Student: The target is a bacterial HNH endonuclease: MTTNYTNTFIAVAPDCPVVVAEAPPVTATPTVAALQFELISEHPYEMTSDEILFAVHAIRNSISEAERAVGWERFFAKDQACLRASPLGKRYGWGTHHDADGRVALHGIGTPEYDRLAYRTDITHKAAMRSSRA

The starting nanobody is: EVQLQASGGGLVQAGGSLRLSCAASGSISSFISMAWYRQSPGKERELVAKSIVGFTRYADSVKGRFTISNDAAKNTVDLQMNSLKPEDTAVYYCNAKRILRAGGQYVLEEVWGQGTQVTVSS

Modelled complex:
């Protein structure tokens, strides 16, 4: 299975509570969203969605380099939630742009670049999943 | 605080091979990304190879000739350089990034090693 998108902008959720994007909160154990944020913001357009999701899984589960190929196969043998399900877009105000190679960058609400991507007509548009049903 | 030390540079004839090593003072497993950059005189430093949690990326000019890898036993990040060309002549630098927890916040630490000279004669 794959979680990758290409030529796609995933806007924040319709019920996203912030008007300016903010970093996920820091906790004693790094959350999935916090690790996604650090990986993507430090490596814009360098990783696909599948790579980001597995990297977070590997970090959180201390998967060694020797185990990563088997770990990848096991991880994607199950359905995995894509970035539409991430708190980055649901709660913290981060859109994701997936380029032609499927590589991801974050763009925060309240910035001109977010707005340019949101108004592009030559790419697919999706939204992050709602946190609750209205 | 982590320190990086690059080694393995030298003079080699075109078509030859070299292996660069970047030794870390802390465990390399603590880094989310490790990279090799190079700089020729009068030019900006450019990415050669990067490993982001084991996912590798290469500059187009080195793709198929260079390989970045970890050596956990030696605690190094290595760059195997094959089929070397005069254009590969440069000072090579290693770089690493890790996430630290400081004062209840995540802080990204970026560390650079000192350079090692690679000279490829025609």
């Amino acid at each position: 299975m794959t979680t990758n998108y290409t030529n796609t902008f995933i806007a924040v959720a319709p019920d996203c509570p912030v008007v300016v994007a903010e970093a996920p909160p820091v906790t004693a154990t790094p959350t999935v969203a916090a690790l996604q944020f650090e990986l993507i913001s430090e490596h814009p357009y360098e990783m696909t969605s599948d790579e980001i999701l597995f990297a977070v899984h590997a970090i959180r589960n201390s998967i060694s380099e020797a185990e990563r190929a088997v770990g990848w196969e096991r991880f994607f043998a199950k359905d995995q939630a894509c970035l539409r399900a991430s708190p980055l877009g649901k709660r913290y105000g981060w859109g994701t742009h997936h380029d032609a190679d499927g590589r991801v960058a974050l763009h925060g609400i309240g910035t001109p670049e977010y707005d340019r991507l949101a108004y592009r007509t030559d790419i697919t548009h999706k939204a992050a999943m709602r946190s609750s049903r209205a | 605080e982590v320190q990086l030390q690059a080694s393995g540079g030298g003079l080699v004839q075109a078509g030859g091979s070299l292996r660069l090593s970047c030794a870390a003072s802390g465990s390399i497993s603590s880094f989310i990304s490790m990279a090799w950059y190079r700089q020729s005189p009068g030019k900006e430093r450019e990415l050669v190879a990067k490993s982001i949690v084991g996912f590798t990326r290469y500059a187009d000019s080195v793709k198929g000739r260079f390989t970045i890898s970890n050596d956990a036993a030696k605690n190094t990040v290595d760059l195997q350089m094959n089929s070397l060309k005069p254009e590969d002549t440069a000072v090579y630098y290693c770089n690493a990034k890790r996430i630290l927890r400081a004062g209840g916040q995540y802080v990204l630490e970026e560390v650079w090693g000192q350079g090692t000279q690679v000279t490829v004669s025609s």

Tutor: Every structure and outcome here comes from a prediction model, with no binding measurements behind it.

Student: The first candidate is F55K, numbering straight along each chain. The binder's Phe55, in CDR2, rests against the target's Glu51, Phe54 and Trp72. Is predicted binding up, down or flat?

Tutor: Down, and the model cannot place the binder reliably. Lysine might seem a partner for Glu51, but losing a ring beside two aromatic target residues probably costs more than the charge offers.

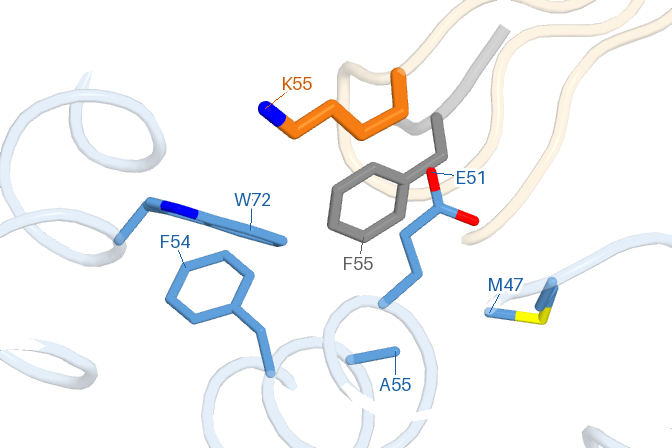
F55K near target Glu51, Phe54 and Trp72, with the old side chain gray, the new one orange and target residues blue. In every panel, a dashed line is a polar contact in that particular model; a bond that most other predictions lack is treated as absent in the text.

Student: What verdict does the model give F55Y/R57G/L108Y? Besides Phe55, this changes Arg57, which forms a salt bridge with target Glu51 and hydrogen-bonds to the Glu46 backbone, and CDR3's Leu108, which touches target Glu42.

Tutor: Strongly unfavourable; predicted binding falls, and the pose is uncertain. Glycine cannot make either of those arginine bonds, a plausible cost, but the three edits cannot be judged separately.

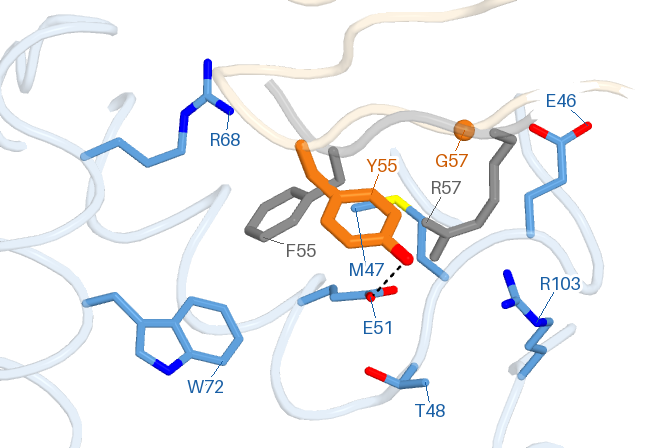
F55Y and R57G near target Glu46, Glu51, Trp72 and Arg103.

Student: Categorise F55E, again replacing the ring beside target Glu51, Phe54 and Trp72: predicted to enhance affinity, reduce it or leave it alone?

Tutor: Predicted to reduce it sharply, with no dependable pose. Glutamate removes the ring and would bring a negative charge near Glu51, which may be why it fares worse than lysine.

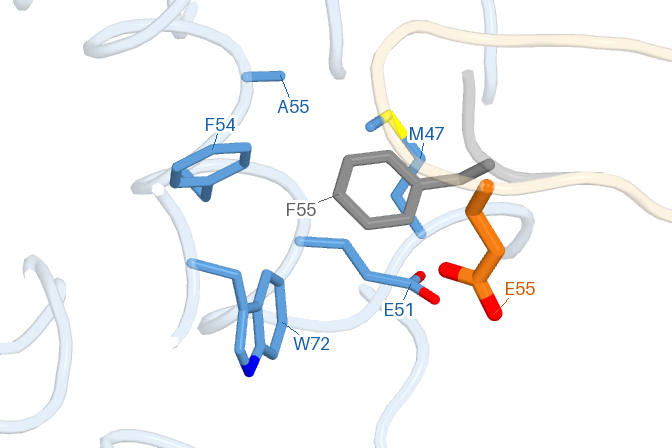
F55E, overlaid on the earlier pose, near target Glu51, Phe54 and Trp72.

Student: Gly54 in the binder's CDR2 only grazes target Arg68. Is G54K predicted to make the binder stickier?

Tutor: No, far less sticky in the model, which finds no clear placement. Lysine could repel Arg68 or crowd the site, or the loop may need glycine's flexibility.

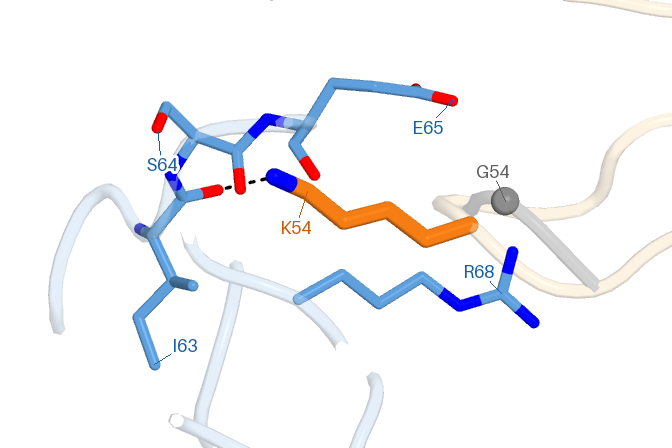
G54K near target Glu65 and Arg68.

Student: With F55L, another hydrophobic residue takes the ring's place against target Glu51, Phe54 and Trp72. Is modelled binding up, down or flat?

Tutor: Down. Leu55 keeps Glu51 but loses both aromatic partners. Elsewhere, binder Val53 gains contact with target Arg68, and binder Tyr106 shifts its hydrogen bond from the target's Thr27 backbone to Ala28. Hydrophobicity alone seems insufficient at 55; the ring's reach and flat face probably matter.

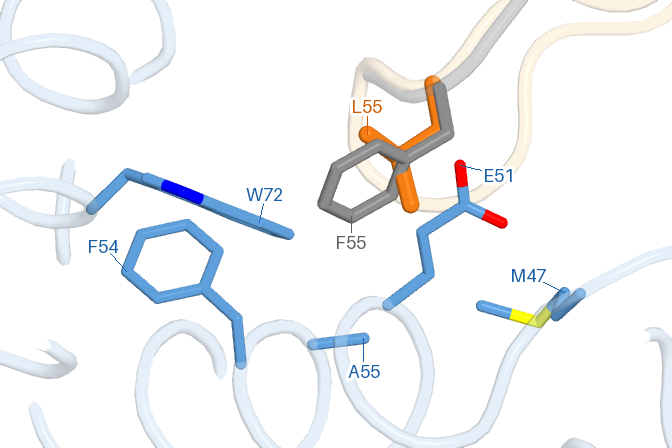
F55L near target Glu51, Phe54 and Trp72.

Student: Next is I52V/I99K/Y106V. CDR2's Ile52 sits against target His43, Glu46 and Met47. In CDR3, Ile99 touches target Glu38, while Tyr106 lies along Val26, Pro30 and Ala34 and bonds to the Thr27 backbone. What is the predicted verdict?

Tutor: Very unfavourable, and the pose becomes unreliable. Both valines shrink side chains that touch the target, so lost packing is a reasonable guess, though no single edit can be blamed.

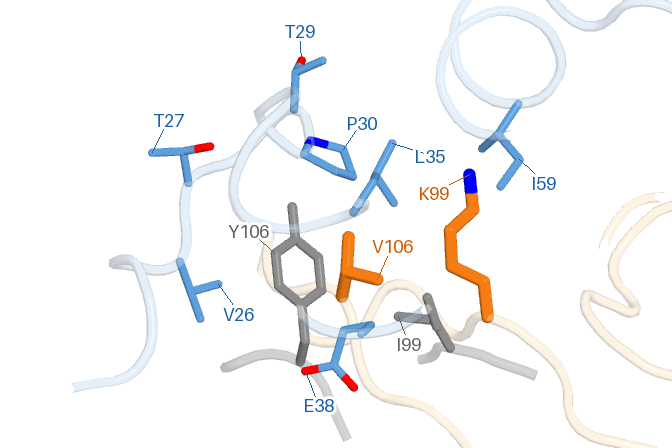
Y106V and I99K, overlaid on the earlier pose, near target Val26, Thr27, Pro30 and Glu38.

Student: S33A/I52Y/Q105V changes Ile52 again, along with CDR1's Ser33, which brushes target His43, and CDR3's Gln105, which brushes target Val26. How would you class its predicted effect on affinity?

Tutor: Strongly affinity-reducing in the model, with no settled placement. Tyrosine may be too bulky beside His43 and Met47, but either other edit could contribute.

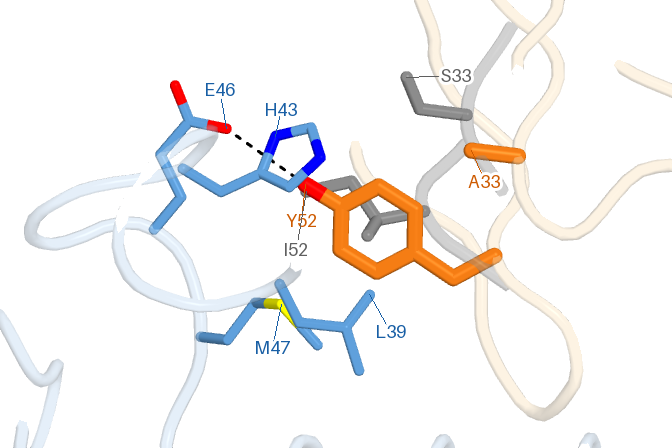
I52Y and S33A near target His43, Glu46 and Met47.

Student: L108I swaps the leucine touching target Glu42 for its isomer. Should we expect a stickier binder?

Tutor: Yes, it is predicted to be stickier, and becomes the best design so far. Ile108 still touches Glu42, and binder Ser33 now nestles against target His43. Isoleucine branches closer to the backbone and might steady CDR3, but the contacts don't clearly explain the gain.

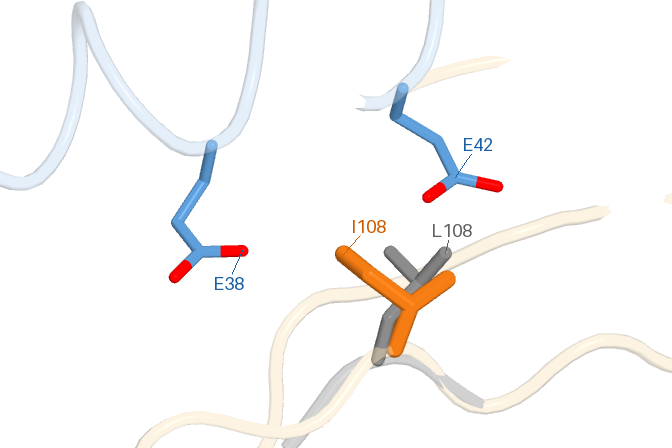
L108I near target Glu38 and Glu42.

Student: In that design, Ser33 both touches and hydrogen-bonds to target His43. Adding S33T, is predicted binding up, down or flat?

Tutor: Up, so Thr33 joins Ile108 in the best design so far. It keeps both interactions with His43, and binder Phe55 gains contact with target Ala55. Threonine retains the hydroxyl and adds a methyl group, which probably makes the fit snugger.

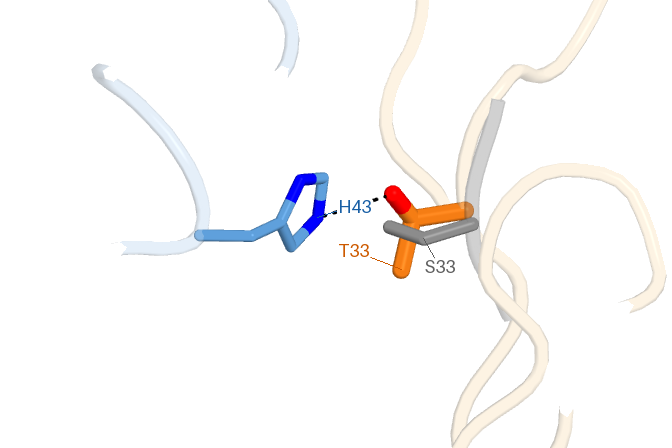
S33T beside target His43.

Student: What is the computed verdict on I52Q, replacing the isoleucine against target His43, Glu46 and Met47?

Tutor: Heavily unfavourable; predicted binding drops and the binder's position is uncertain. Although His43 and Glu46 can form hydrogen bonds, a long, polar glutamine seems a poor substitute for compact hydrophobic packing there.

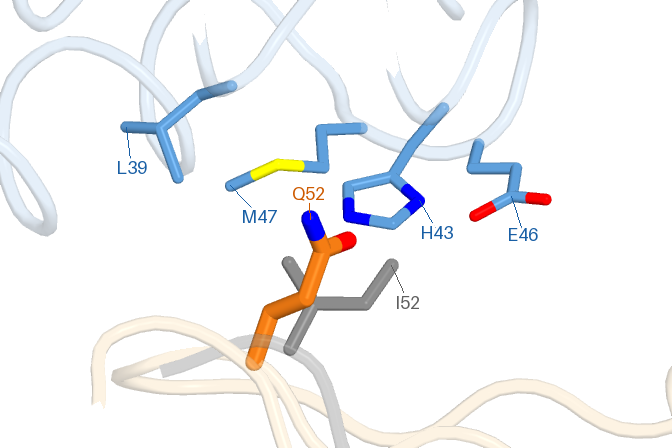
I52Q near target His43, Glu46 and Met47.

Student: CDR1's Ile32 leans on target Leu39. Categorise I32N by its expected effect on affinity.

Tutor: Affinity-reducing, by prediction. Asn32 loses Leu39 and makes only glancing contact with target Ile59. Both are hydrophobic, so they offer little that a polar amide could use.

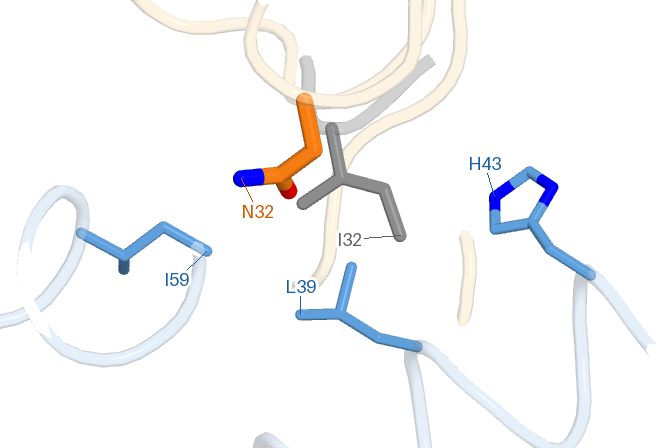
I32N near target Leu39, His43 and Ile59.

Student: I52L keeps the size and hydrophobicity of the residue against target His43, Glu46 and Met47. Does the model find it stickier?

Tutor: No, it predicts a much less sticky binder and cannot settle on a pose. Since only the branching changes, this site appears to select for shape as well as greasiness.

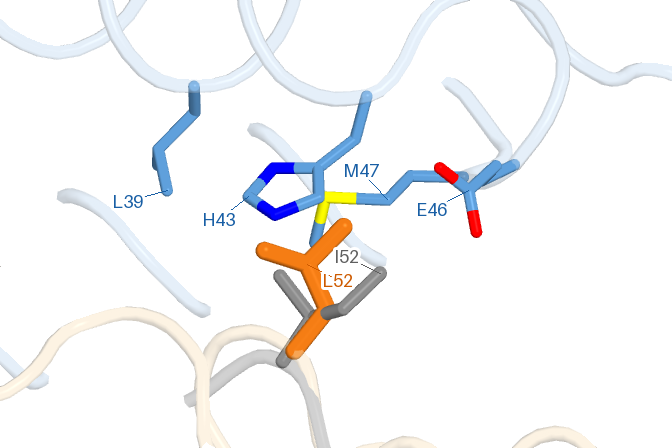
I52L, overlaid on the earlier pose, near target His43, Glu46 and Met47.

Student: I52L/R101Y/Y106L combines that edit with two in CDR3. Arg101 lies along target Val26, Thr27 and Ala28; Tyr106 touches Val26, Pro30, Ala34 and Glu38 and hydrogen-bonds to Thr27. Predicted binding: up, down or flat?

Tutor: Far down, again without a trustworthy pose. I52L alone already causes a large predicted loss, so we learn little about the other two edits.

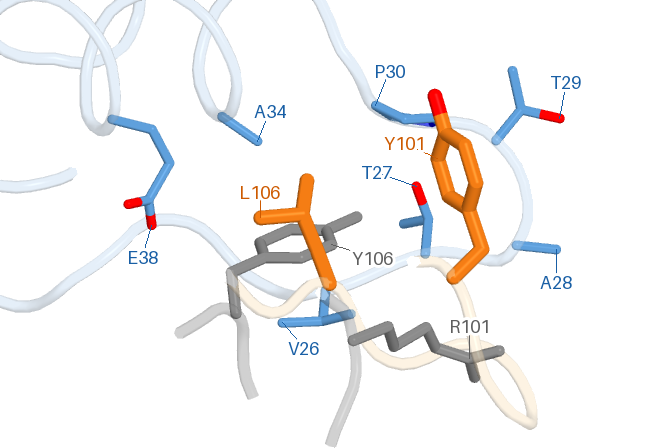
Y106L and R101Y near target Val26, Thr27, Ala28 and Pro30.

Student: Binder Phe55 now contacts target Glu51, Phe54, Ala55, Arg68 and Trp72. What verdict does the model give F55P?

Tutor: Strongly unfavourable for predicted binding, with the placement in doubt. Proline's small ring is unlikely to span that surface, and its constrained backbone may distort CDR2.

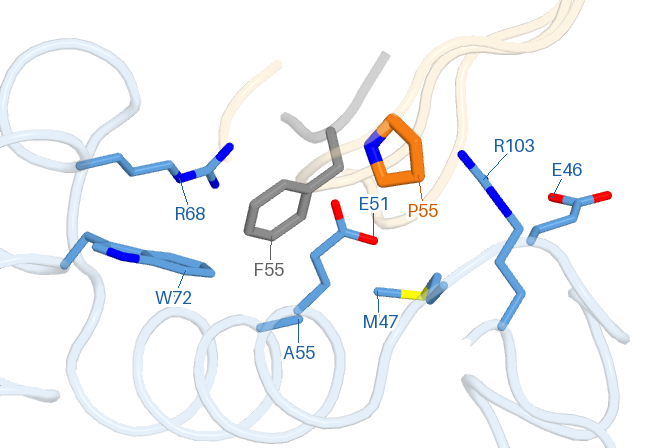
F55P near target Glu51, Ala55, Arg68 and Trp72.

Student: I108R puts a positive charge where Ile108 touches target Glu42. Is it predicted to be affinity-enhancing, reducing or neutral?

Tutor: Affinity-reducing in the model, even though Arg108 forms salt bridges with both Glu38 and Glu42. Binder Arg101 trades target Ala28 for Pro30, Ile32 loses target Leu39, and Lys97 no longer presses against Glu42. The arginine may compete with Lys97 for that acidic patch, and exposed salt bridges often gain little over bonds to water.

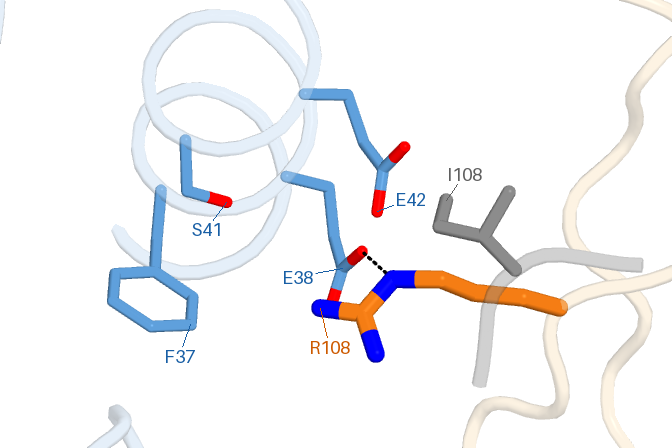
I108R near target Glu38 and Glu42.

Student: CDR3's Lys97 touches target Glu42 and forms a salt bridge with it. Is K97R expected to make the binder stickier?

Tutor: Yes, stickier by prediction, and it is carried into the best design so far. Arg97 bridges both Glu38 and Glu42. Binder Lys50 gains a hydrogen bond to target His43, and framework Asn70 one to Glu65. Ile32 moves from target Leu39 to Ile59, while Ile52 loses Glu46 and Ile99 loses Glu38. Arginine's broad charged tip probably helps here because it extends an existing salt bridge without adding a competing charge.

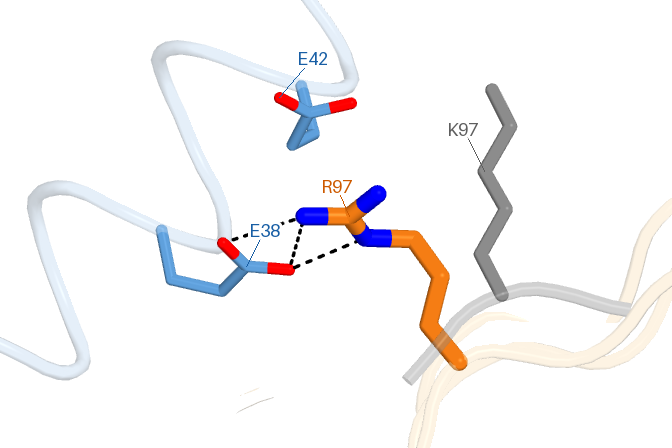
K97R near target Glu38 and Glu42.

Student: Ile52 now rests on target His43 and Met47. With I52T, is computed binding up, down or flat?

Tutor: Steeply down, and no reliable pose emerges. Threonine branches like isoleucine but is smaller and polar. Taken with glutamine and leucine, this suggests the site needs isoleucine's shape and hydrophobic bulk together.

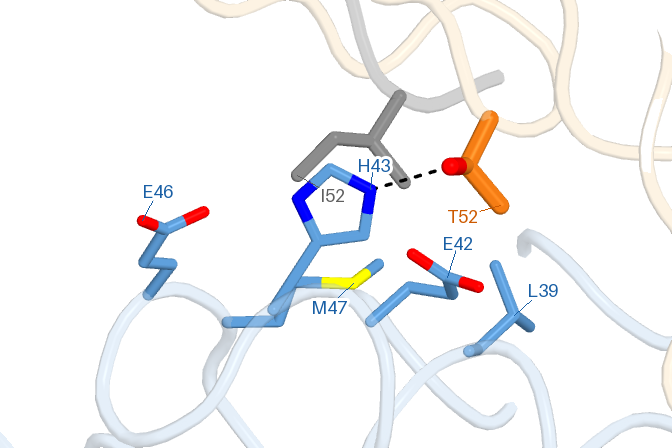
I52T near target His43, Glu46 and Met47.

Student: In T56L/L100G/Q105L, CDR2's Thr56 and CDR3's Leu100 have no lasting contact with the target, while Gln105 lies against its Val26 and Thr27. What is the predicted verdict?

Tutor: Favourable; predicted binding goes up, and all three edits are kept. Leu105 touches the same two residues, while Leu56 and Gly100 still make no consistent contact. Binder Lys50 loses its packing against target Glu46 but retains the salt bridge. Leucine may suit Val26 better, and glycine may let CDR3 bend more easily, but none of the edits can take individual credit.

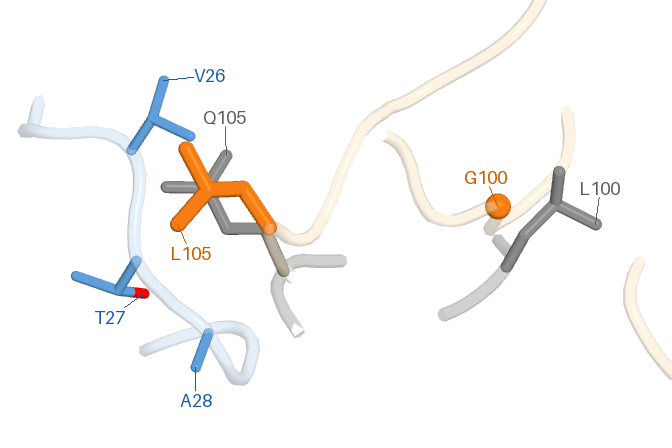
Q105L and L100G near target Val26, Thr27 and Ala28.

Student: Which design is best overall?

Tutor: That last one, carrying S33T/T56L/K97R/L100G/Q105L/L108I. It is predicted to bind far better than the start, and the model is confident of its interface. Its sequence is: EVQLQASGGGLVQAGGSLRLSCAASGSISSFITMAWYRQSPGKERELVAKSIVGFLRYADSVKGRFTISNDAAKNTVDLQMNSLKPEDTAVYYCNARRIGRAGGLYVIEEVWGQGTQVTVSS

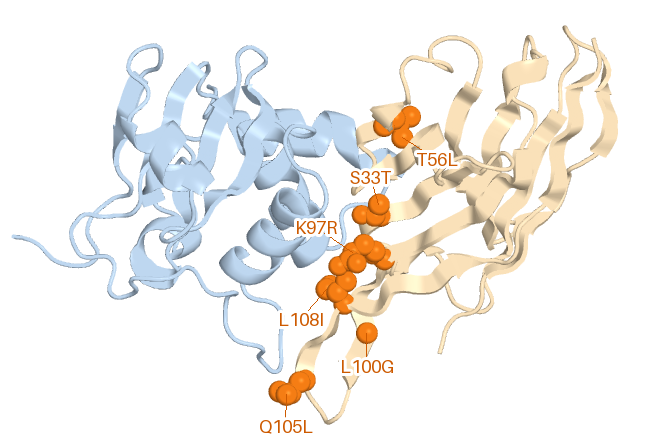
The final complex, with the target pale blue, the binder pale orange and side chains that differ from the start as orange spheres.

Student: So what does this target want from a binder?

Tutor: The predictions favor a closely fitted CDR2: isoleucine at 52 against target His43 and Met47, phenylalanine at 55 against Phe54 and Trp72, and glycine rather than lysine at 54. In CDR1, they favor hydrophobic Ile32 near target Ile59, and Thr33 hydrogen-bonding to His43.

Positive side chains meet the target's glutamates: Arg97 pairs with Glu38 and Glu42, Lys50 with Glu46, and Arg57 with Glu51, though only the choice at 97 is tested alone. Nearby, position 108 does best with isoleucine. Binder Arg101, Leu105 and Tyr106 hold the target loop from Val26 to Pro30, but their separate worth is unresolved.

The predictions argue against polar residues at 32 or 52, even leucine at 52, giving up the aromatic ring at 55, and a second positive charge at 108 beside the one at 97.